User: Here are the two chains I want to understand.
Target, a peptidase C39 domain-containing protein from an archaeon: MTKFWNDQKYSECQLVTLWNAAMYYGIDVPTQYGAEYKMECVRAKAIHGAAIASGHLINKLGLKAINGRLNWEWIKTNCPIEFPIFCYRGYHSVLMVDVNTVKKRVLLTNYTKGKLCWVSIDNLIKMHNKRVRPIKWVISDC
Starting nanobody: QVQLQESGGGLVQAGGSLRLSCAASGSVDNKDIMGWYRQAPGKQREFVAISVGDGTRYAGSVKGRFTISRDNAKNTVYLQMNSLEPEDTAVYYCNVRKVLDDYWGQGTQVTVSA

Modelled complex:
Amino acid sequence: MTKFWNDQKYSECQLVTLWNAAMYYGIDVPTQYGAEYKMECVRAKAIHGAAIASGHLINKLGLKAINGRLNWEWIKTNCPIEFPIFCYRGYHSVLMVDVNTVKKRVLLTNYTKGKLCWVSIDNLIKMHNKRVRPIKWVISDC
Amino acid sequence: QVQLQESGGGLVQAGGSLRLSCAASGSVDNKDIMGWYRQAPGKQREFVAISVGDGTRYAGSVKGRFTISRDNAKNTVYLQMNSLEPEDTAVYYCNVRKVLDDYWGQGTQVTVSA
């Protein structure tokens, strides 16, 4: 059974990515689309005008953001990485949770509905939203 | 497949210390998350501590008293438990978390007497 969410409503991808990073570390998360999930989406929209991860939720989950890099040598050893992409529907945020170094592929959450998806790193970099840096999510003891 | 064996549990007086060890056999690497959970009678299993890479995280109830450490050469994770309280009484479980799979030990009993 997958421990990550691969579904999301259009505006929720960044929050889903953050909660998937928490699940990567075994941190408890709310039931998807439950009361707390919806409340956090509403809170983020009230603060940021969109359902964007906020310092409040990041701190609550015990996570810390580190600026990520786009080069393969860094990516190979730094999962979980939130990676911002453009697709034909606009901005989307996905989480890299694993790598295959032989095939130069990364395993993504919340990219394909209903499943984890292996994607070529070269193809994924072409989709990068250049306005936003990738984020390495690390655990924090605060 | 990963097999886990905890050791170091036992009976200790309040204020005392205990060191748990968990040896992993099979395929464990540095990116895998090793950790400790506990379950007291009549309660749900709860998070205690994890170690991944250089990072650690603790439950609020054990911060400052417990220290997780890891010896990657031996595939072993430790939990140093200081200033033990009766509320720390539980079966302590070792965990290895991979991206898609979790592995659990059989547990070791820790009992803290007043």
Where does the nanobody sit, and how are designs compared?

Advisor: Structures and outcomes here are computed, not measured: each effect is inferred from a modelled complex and how favourable its interface looks. Each design is compared with the parent, the best so far, and replaces it only if predicted better. Numbering simply runs along each chain.

The target offers a greasy patch, Tyr24, Tyr25, Ile27 and Ile139, with charged Lys3 and Asp98 nearby. In the nanobody's CDR1, Ile33 lies against Tyr24 and Tyr25, while Lys31 pairs with Asp98. In CDR2, Ile50, Val52 and Arg57 cover Ile139. In CDR3, the backbones of Lys98 and Val99 hydrogen-bond to Lys3, and Asp102 forms a salt bridge with it.

User: What is the expected binding outcome of p.Gly55Val + p.Arg57Val + p.Arg97Tyr, two substitutions in CDR2 and one in CDR3?

Advisor: Probably much diminished binding, so the parent stays. Arg57 had covered target Ile27 and Ile139, and Arg97 had rested on Gly26 despite sitting near the like-charged Lys3. The new design has no reliably modelled placement, so its contacts can't explain the drop or say which substitution matters most.

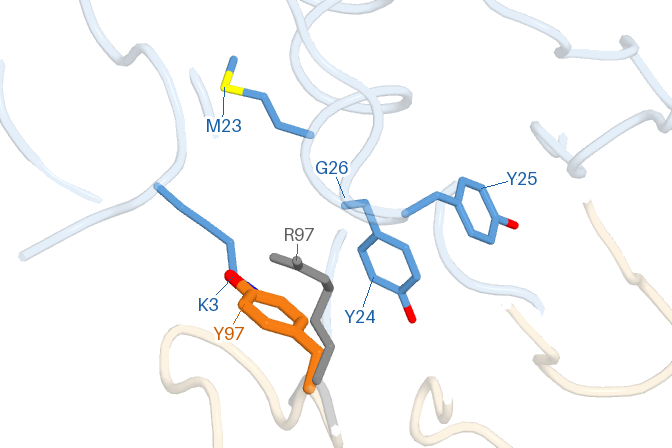
p.Arg97Tyr laid onto the parent's pose, with the old side chain gray, the new one orange and target residues Lys3, Met23, Tyr24, Tyr25 and Gly26 blue. In every panel, a dashed line is a polar contact in that particular model; the text follows the consensus of the predictions, so the two can differ.

User: Does p.Asp29Glu + p.Gly55Asn, in CDR1 and CDR2, undermine what the parent already does well?

Advisor: No, it is predicted to build on it, and both substitutions carry forward. Gly55 only grazed target Ile139; Asn55 rests firmly against it, presumably because glycine has no side chain to offer. Residue 29 has no steady target contact before or after, though its share isn't isolated. The gain comes even though Asp102 loses its salt bridge with Lys3.

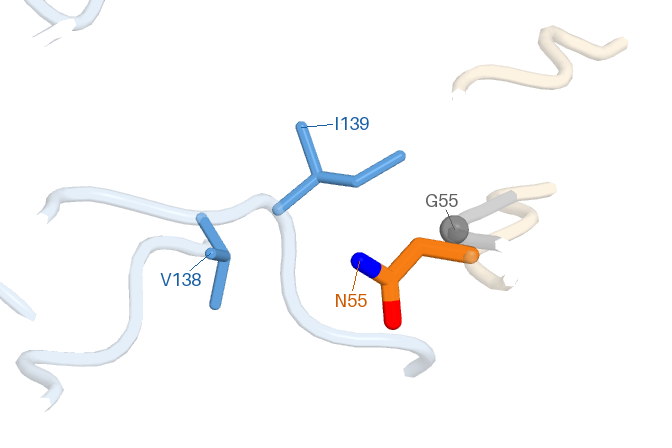
p.Gly55Asn beside target residues Val138 and Ile139.

User: With p.Arg57Met + p.Asp101Glu, in CDR2 and CDR3, would the binder hold the target more firmly?

Advisor: No, less firmly, by prediction; the parent stays. Arg57 touched Ile27 and hydrogen-bonded to the backbone of Leu61. Met57 gives up that bond but covers Ile27, Gly62 and Ile139. Glu101 just reaches Lys3, and Asp102 regains its salt bridge there. These contacts look respectable, so they don't explain the loss.

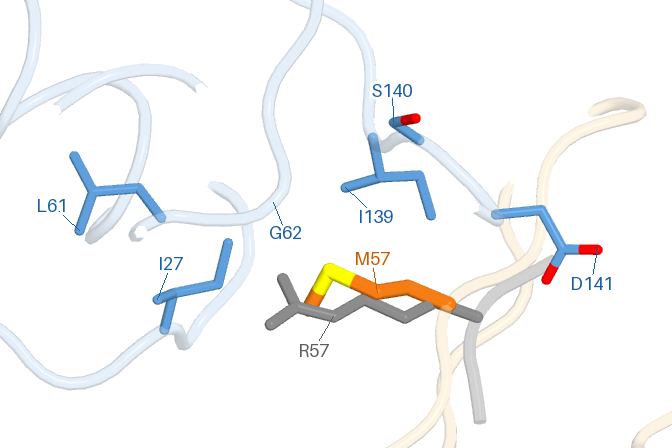
p.Arg57Met among target residues Ile27, Leu61, Gly62, Ile139, Ser140 and Asp141.

User: Which direction does the predicted affinity move with p.Val52Gly + p.Arg57Glu + p.Val99Leu?

Advisor: Downward, by a large margin, so none is kept. In the parent, Val52 covers target Tyr25 and Ile139, Arg57 has the contacts just described, and Val99 in CDR3 touches Phe4, Val97 and Asp98. No trustworthy pose emerges for the new design. Glycine's missing side chain would plausibly leave the patch less covered, but the three effects can't be separated.

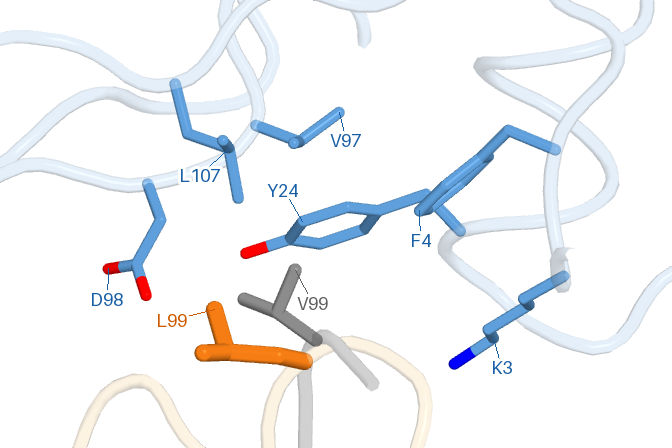
p.Val99Leu laid onto the parent's pose, near target residues Lys3, Phe4, Tyr24, Val97, Asp98 and Leu107.

User: Is the p.Ile50Tyr + p.Tyr58His design, with both substitutions in CDR2, a weaker or stronger partner?

Advisor: Much weaker, it appears from the models; the parent stays. Ile50 touched target Ile139. Tyr50 keeps that contact, adds Tyr25 and hydrogen-bonds to its backbone. Yet Ile33 loses Tyr24, Arg97 loses Tyr25, and His58 loses a faint touch on Asp141. One inference is that bulky Tyr50 disturbs its neighbours, costing more than it adds.

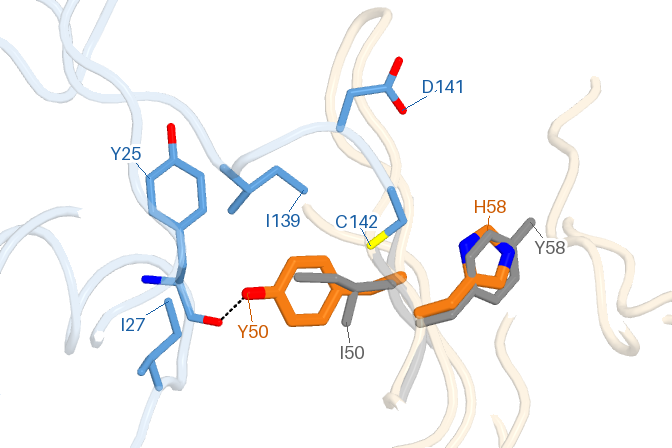
p.Ile50Tyr and p.Tyr58His near target residues Tyr25, Ile27, Ile139, Asp141 and Cys142.

User: What's your best estimate for p.Ile33Val + p.Arg57Met, in CDR1 and CDR2: stronger, weaker or preserved binding?

Advisor: Weaker, by this estimate, and neither is carried forward. Val33 keeps Tyr25 but loses Tyr24. Met57 again swaps the bond to Leu61's backbone for contact with Ile27, Gly62 and Ile139, and Asp102 regains its salt bridge with Lys3. The contacts don't settle which substitution hurts.

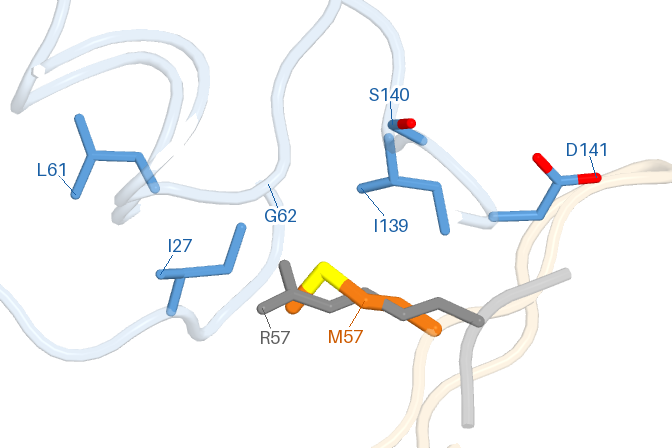
p.Arg57Met with target residues Ile27, Leu61, Gly62, Ile139, Ser140 and Asp141.

User: What is the expected outcome of p.Arg57Met + p.Tyr58Asn + p.Asp101Glu?

Advisor: Probably improved binding, and all three become part of the parent. Met57 covers Ile27, Gly62 and Ile139 as before. This is the earlier Arg57Met and Asp101Glu pair plus Tyr58Asn, so Asn58 makes the difference in that setting.

Its help seems indirect, since Asn58 has no steady target contact and Tyr58 only brushed Asp141. Elsewhere, Tyr37 now hydrogen-bonds to the backbone of Gly26, Phe47's backbone bonds to Asp28, and Ile50 reaches Tyr25. Two salt bridges disappear: Lys31 with Asp98 and Lys63 with Asp141.

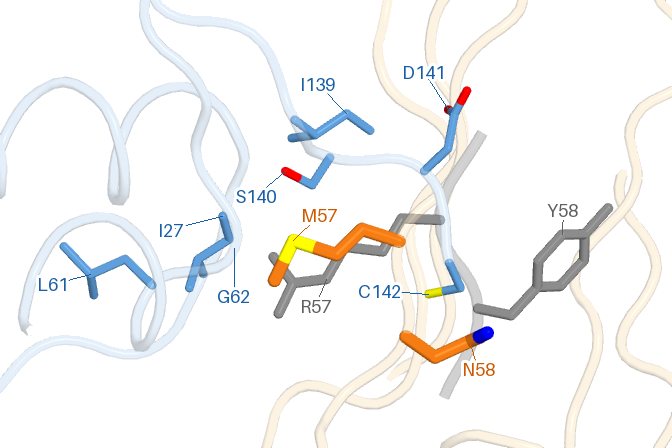
p.Arg57Met and p.Tyr58Asn near target residues Ile27, Leu61, Gly62, Ile139, Ser140, Asp141 and Cys142.

User: Does p.Arg97Tyr + p.Asp102Asn, both in CDR3, undermine what the parent does well?

Advisor: Yes, severely, according to the prediction, so the parent stays. There, Arg97 hydrogen-bonds to the backbones of Met1, Met23 and Tyr24, while Asp102 bonds to Thr2's backbone and touches Met1. The replacements leave no dependable pose. Both remove a charge, which may matter, but the pair can't be split.

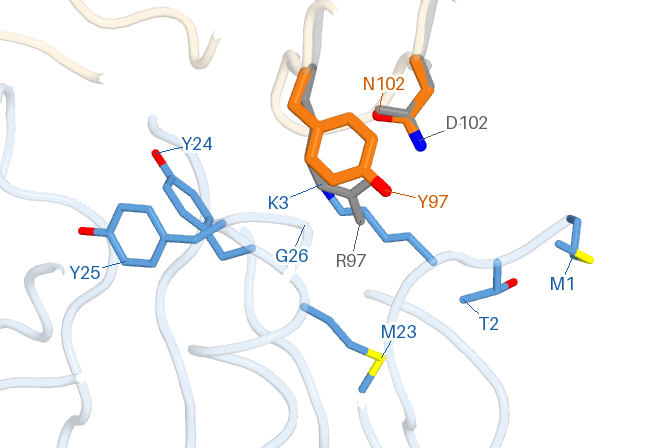
p.Arg97Tyr and p.Asp102Asn near target residues Met1, Thr2, Lys3, Met23, Tyr24, Tyr25 and Gly26.

User: Would p.Ile33Val + p.Thr56Asn, in CDR1 and CDR2, make the binder hold on more firmly?

Advisor: Yes, more firmly, by prediction, and both are carried forward. Val33 keeps Tyr25 and gives up Tyr24; Asn56 has the same light touches on Ile139, Ser140 and Asp141 as Thr56. Asp102 also regains its salt bridge with Lys3. That bridge returned in weaker designs too, so it can't be the whole explanation, and the credit stays shared.

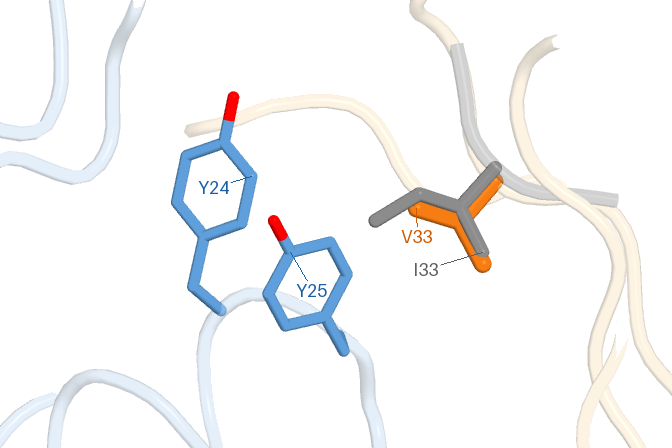
p.Ile33Val facing target residues Tyr24 and Tyr25.

User: Which way does predicted affinity go with p.Arg97Asn + p.Asp102Asn?

Advisor: Sharply downward; the parent stays. Arg97 had bonded to Met23's backbone and lain against Tyr25 and Gly26. Asn97 bonds instead to Lys3 and the backbone of Tyr24, losing that coverage. Asn102 only grazes Lys3, as expected for an uncharged residue that cannot form Asp102's salt bridge.

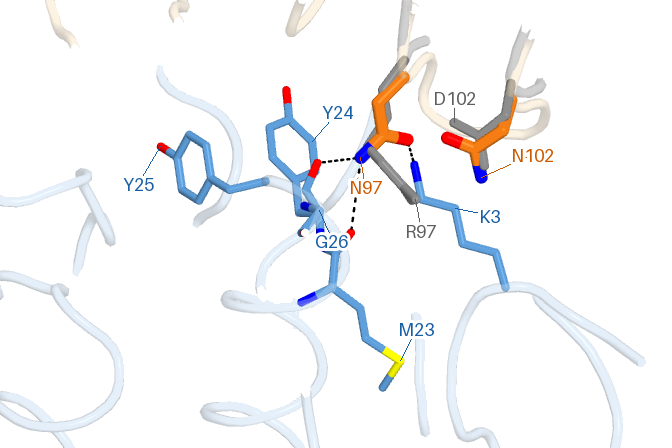
p.Arg97Asn and p.Asp102Asn near target residues Lys3, Met23, Tyr24, Tyr25 and Gly26.

User: Is the p.Leu100Asn + p.Asp102Glu design, again in CDR3, weaker or stronger?

Advisor: Far weaker, the models suggest, so both are dropped. Leu100 made only light contact with Lys3, Leu107 and Leu116; Asn100 swaps Lys3 for Met1. Glu102 keeps the negative charge but finds no steady partner, perhaps because its longer side chain doesn't suit this spot. Arg97's bond to Met23's backbone and the Lys98 backbone bond to Lys3 vanish too.

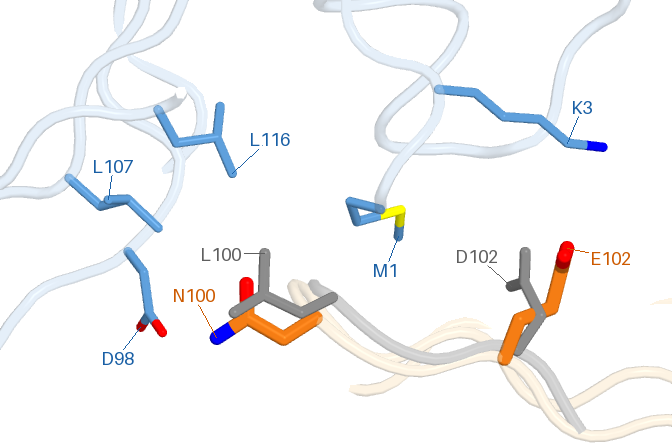
p.Leu100Asn and p.Asp102Glu near target residues Met1, Lys3, Asp98, Leu107 and Leu116.

User: Your best estimate for p.Val52Pro + p.Asn55Pro in CDR2?

Advisor: Binding weakens greatly, by this estimate, and the parent stays. Val52 covers Tyr25 and Ile139, and Asn55 also rests on Ile139. With two prolines, no convincing placement remains. Proline's rigidity may not suit this loop, though the model can't show which position suffers more.

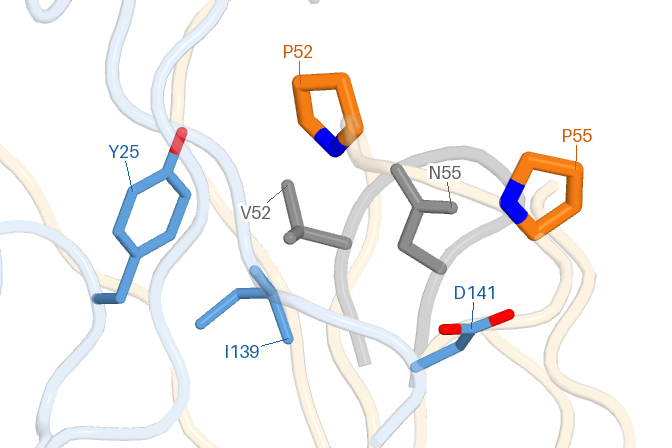
p.Val52Pro and p.Asn55Pro near target residues Tyr25, Ile139 and Asp141.

User: What outcome is expected from p.Ile50Phe + p.Asn56Ser + p.Arg97Ala?

Advisor: Probably much diminished binding; nothing is kept. Ile50 touches Tyr25, Ile27 and Ile139, Asn56 makes only light contacts, and Arg97 holds Met23's backbone. The new design can't be placed with confidence. Alanine is too small and nonpolar to replace arginine's bond, a likely but unisolated part of the loss.

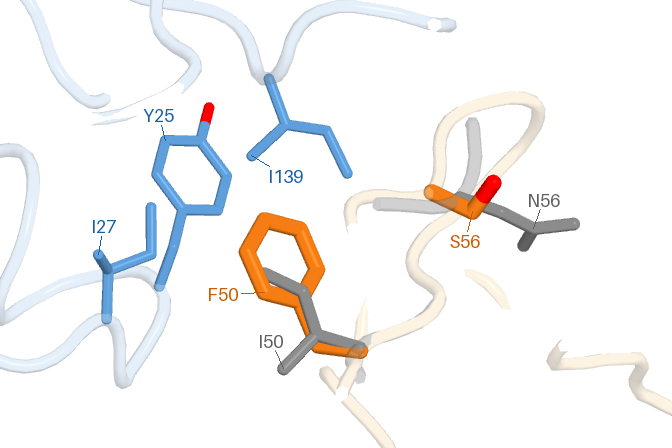
p.Ile50Phe and p.Asn56Ser laid onto the parent's pose, near target residues Tyr25, Ile27 and Ile139.

User: Does p.Ile50Leu + p.Arg97Ile + p.Leu100Val undermine the parent's strengths?

Advisor: Yes, heavily, by prediction, and the parent stays. Again the model finds no reliable pose. Ile97 cannot make Arg97's side-chain hydrogen bond, a plausible contributor, but the changes at 50 and 100 may matter as well.

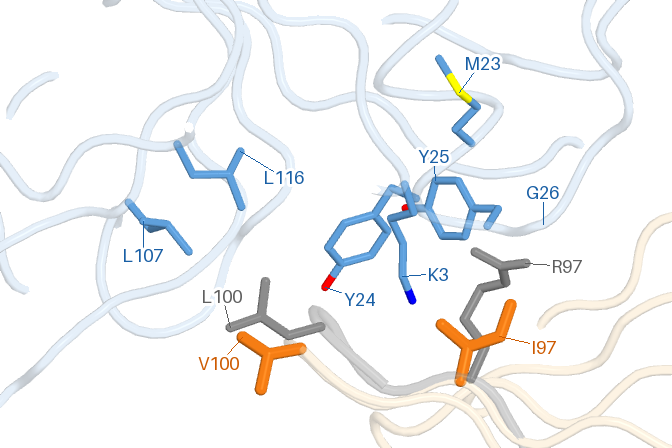
p.Arg97Ile and p.Leu100Val laid onto the parent's pose, near target residues Lys3, Met23, Tyr24, Tyr25, Gly26, Leu107 and Leu116.

User: Would p.Val33Arg + p.Leu100Pro + p.Asp102Tyr give a firmer hold?

Advisor: No, a much less firm one is predicted, so all three are dropped. Val33 touches Tyr25, Leu100 lightly meets Lys3, Leu107 and Leu116, and Asp102 pairs with Lys3. No credible pose survives. Tyr102 lacks the negative charge for that pairing, which may be one cause among several.

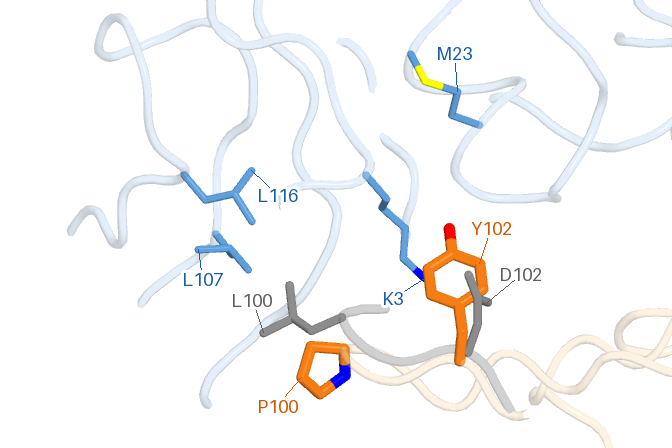
p.Asp102Tyr and p.Leu100Pro laid onto the parent's pose, near target residues Lys3, Met23, Leu107 and Leu116.

User: Where does predicted affinity go with p.Ile50Leu + p.Val52Ala?

Advisor: Downward, though not drastically; the parent stays. Leu50 keeps Tyr25 but loses Ile27 and Ile139. Ala52 also keeps Tyr25 and loses Ile139, plausibly because alanine is smaller. Together they uncover Ile139.

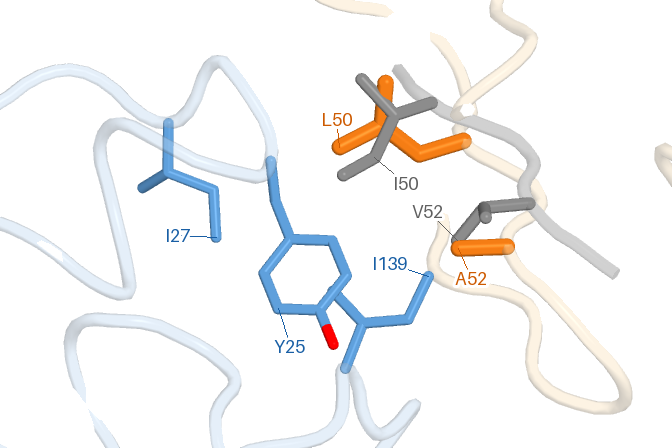
p.Ile50Leu and p.Val52Ala near target residues Tyr25, Ile27 and Ile139.

User: And is the p.Asn55Gly + p.Met57Arg design weaker or stronger?

Advisor: Weaker, it appears from the prediction, so neither is kept. Gly55 merely skims Ile139 and Asp141, having no side chain to cover them. Arg57 touches Gly62 but loses Met57's contacts with Ile27 and Ile139.

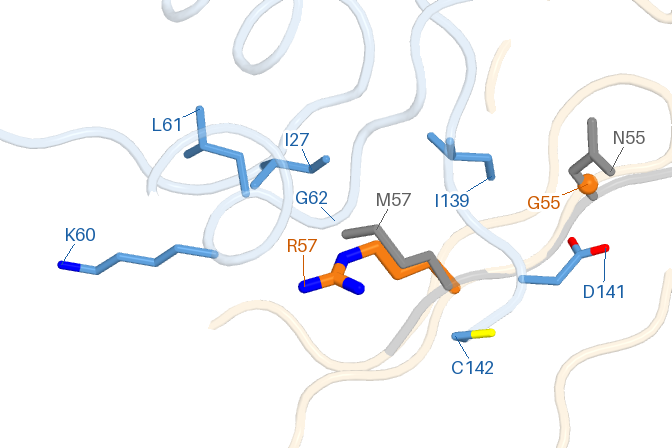
p.Met57Arg and p.Asn55Gly near target residues Ile27, Lys60, Leu61, Gly62, Ile139, Asp141 and Cys142.

User: So which design ends up best?

Advisor: The one with p.Ile33Val + p.Thr56Asn, which also carries Glu29, Asn55, Met57, Asn58 and Glu101. It is predicted to bind far better than the start.
Final nanobody: QVQLQESGGGLVQAGGSLRLSCAASGSVENKDVMGWYRQAPGKQREFVAISVGDNNMNAGSVKGRFTISRDNAKNTVYLQMNSLEPEDTAVYYCNVRKVLEDYWGQGTQVTVSA

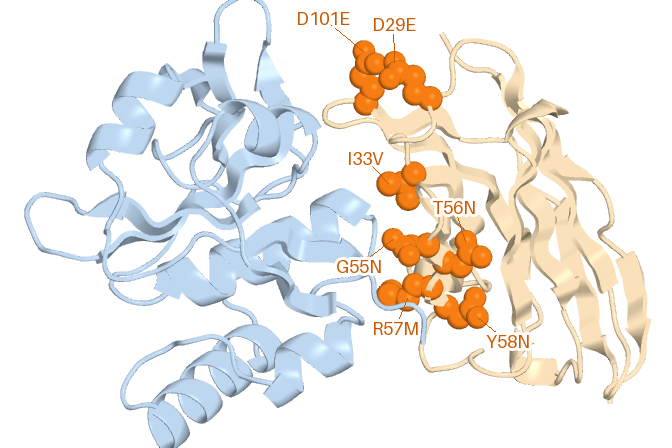
The whole final complex, with the target pale blue, the nanobody pale orange and side chains that differ from the start as orange spheres.

User: What does this target want from a binder?

Advisor: The predictions favor a snug, mostly greasy CDR2 over Tyr25, Ile27 and Ile139. Keep Ile50 and Val52: every design that changed either looked weaker, though always alongside other substitutions. At 55, asparagine is favored over glycine, while valine and proline came only in failing combinations. Met57 covers the patch well, but it appeared in both weaker and stronger designs; pairing it with Asn58 and Glu101 is what the models support. At 33, valine also depends on its companions.

In CDR3, keep Arg97 for its bond to Met23's backbone and its cover over Tyr25 and Gly26. Keep Asp102 to pair with Lys3, though one improved design lacked that bridge. Leave Val99 and Leu100 alone too. Every design altering these four positions fell sharply, but none was altered alone, so their separate weights remain uncertain. Above all, avoid trading Arg97 or Asp102 for uncharged residues, or crowding position 50 with aromatic ones.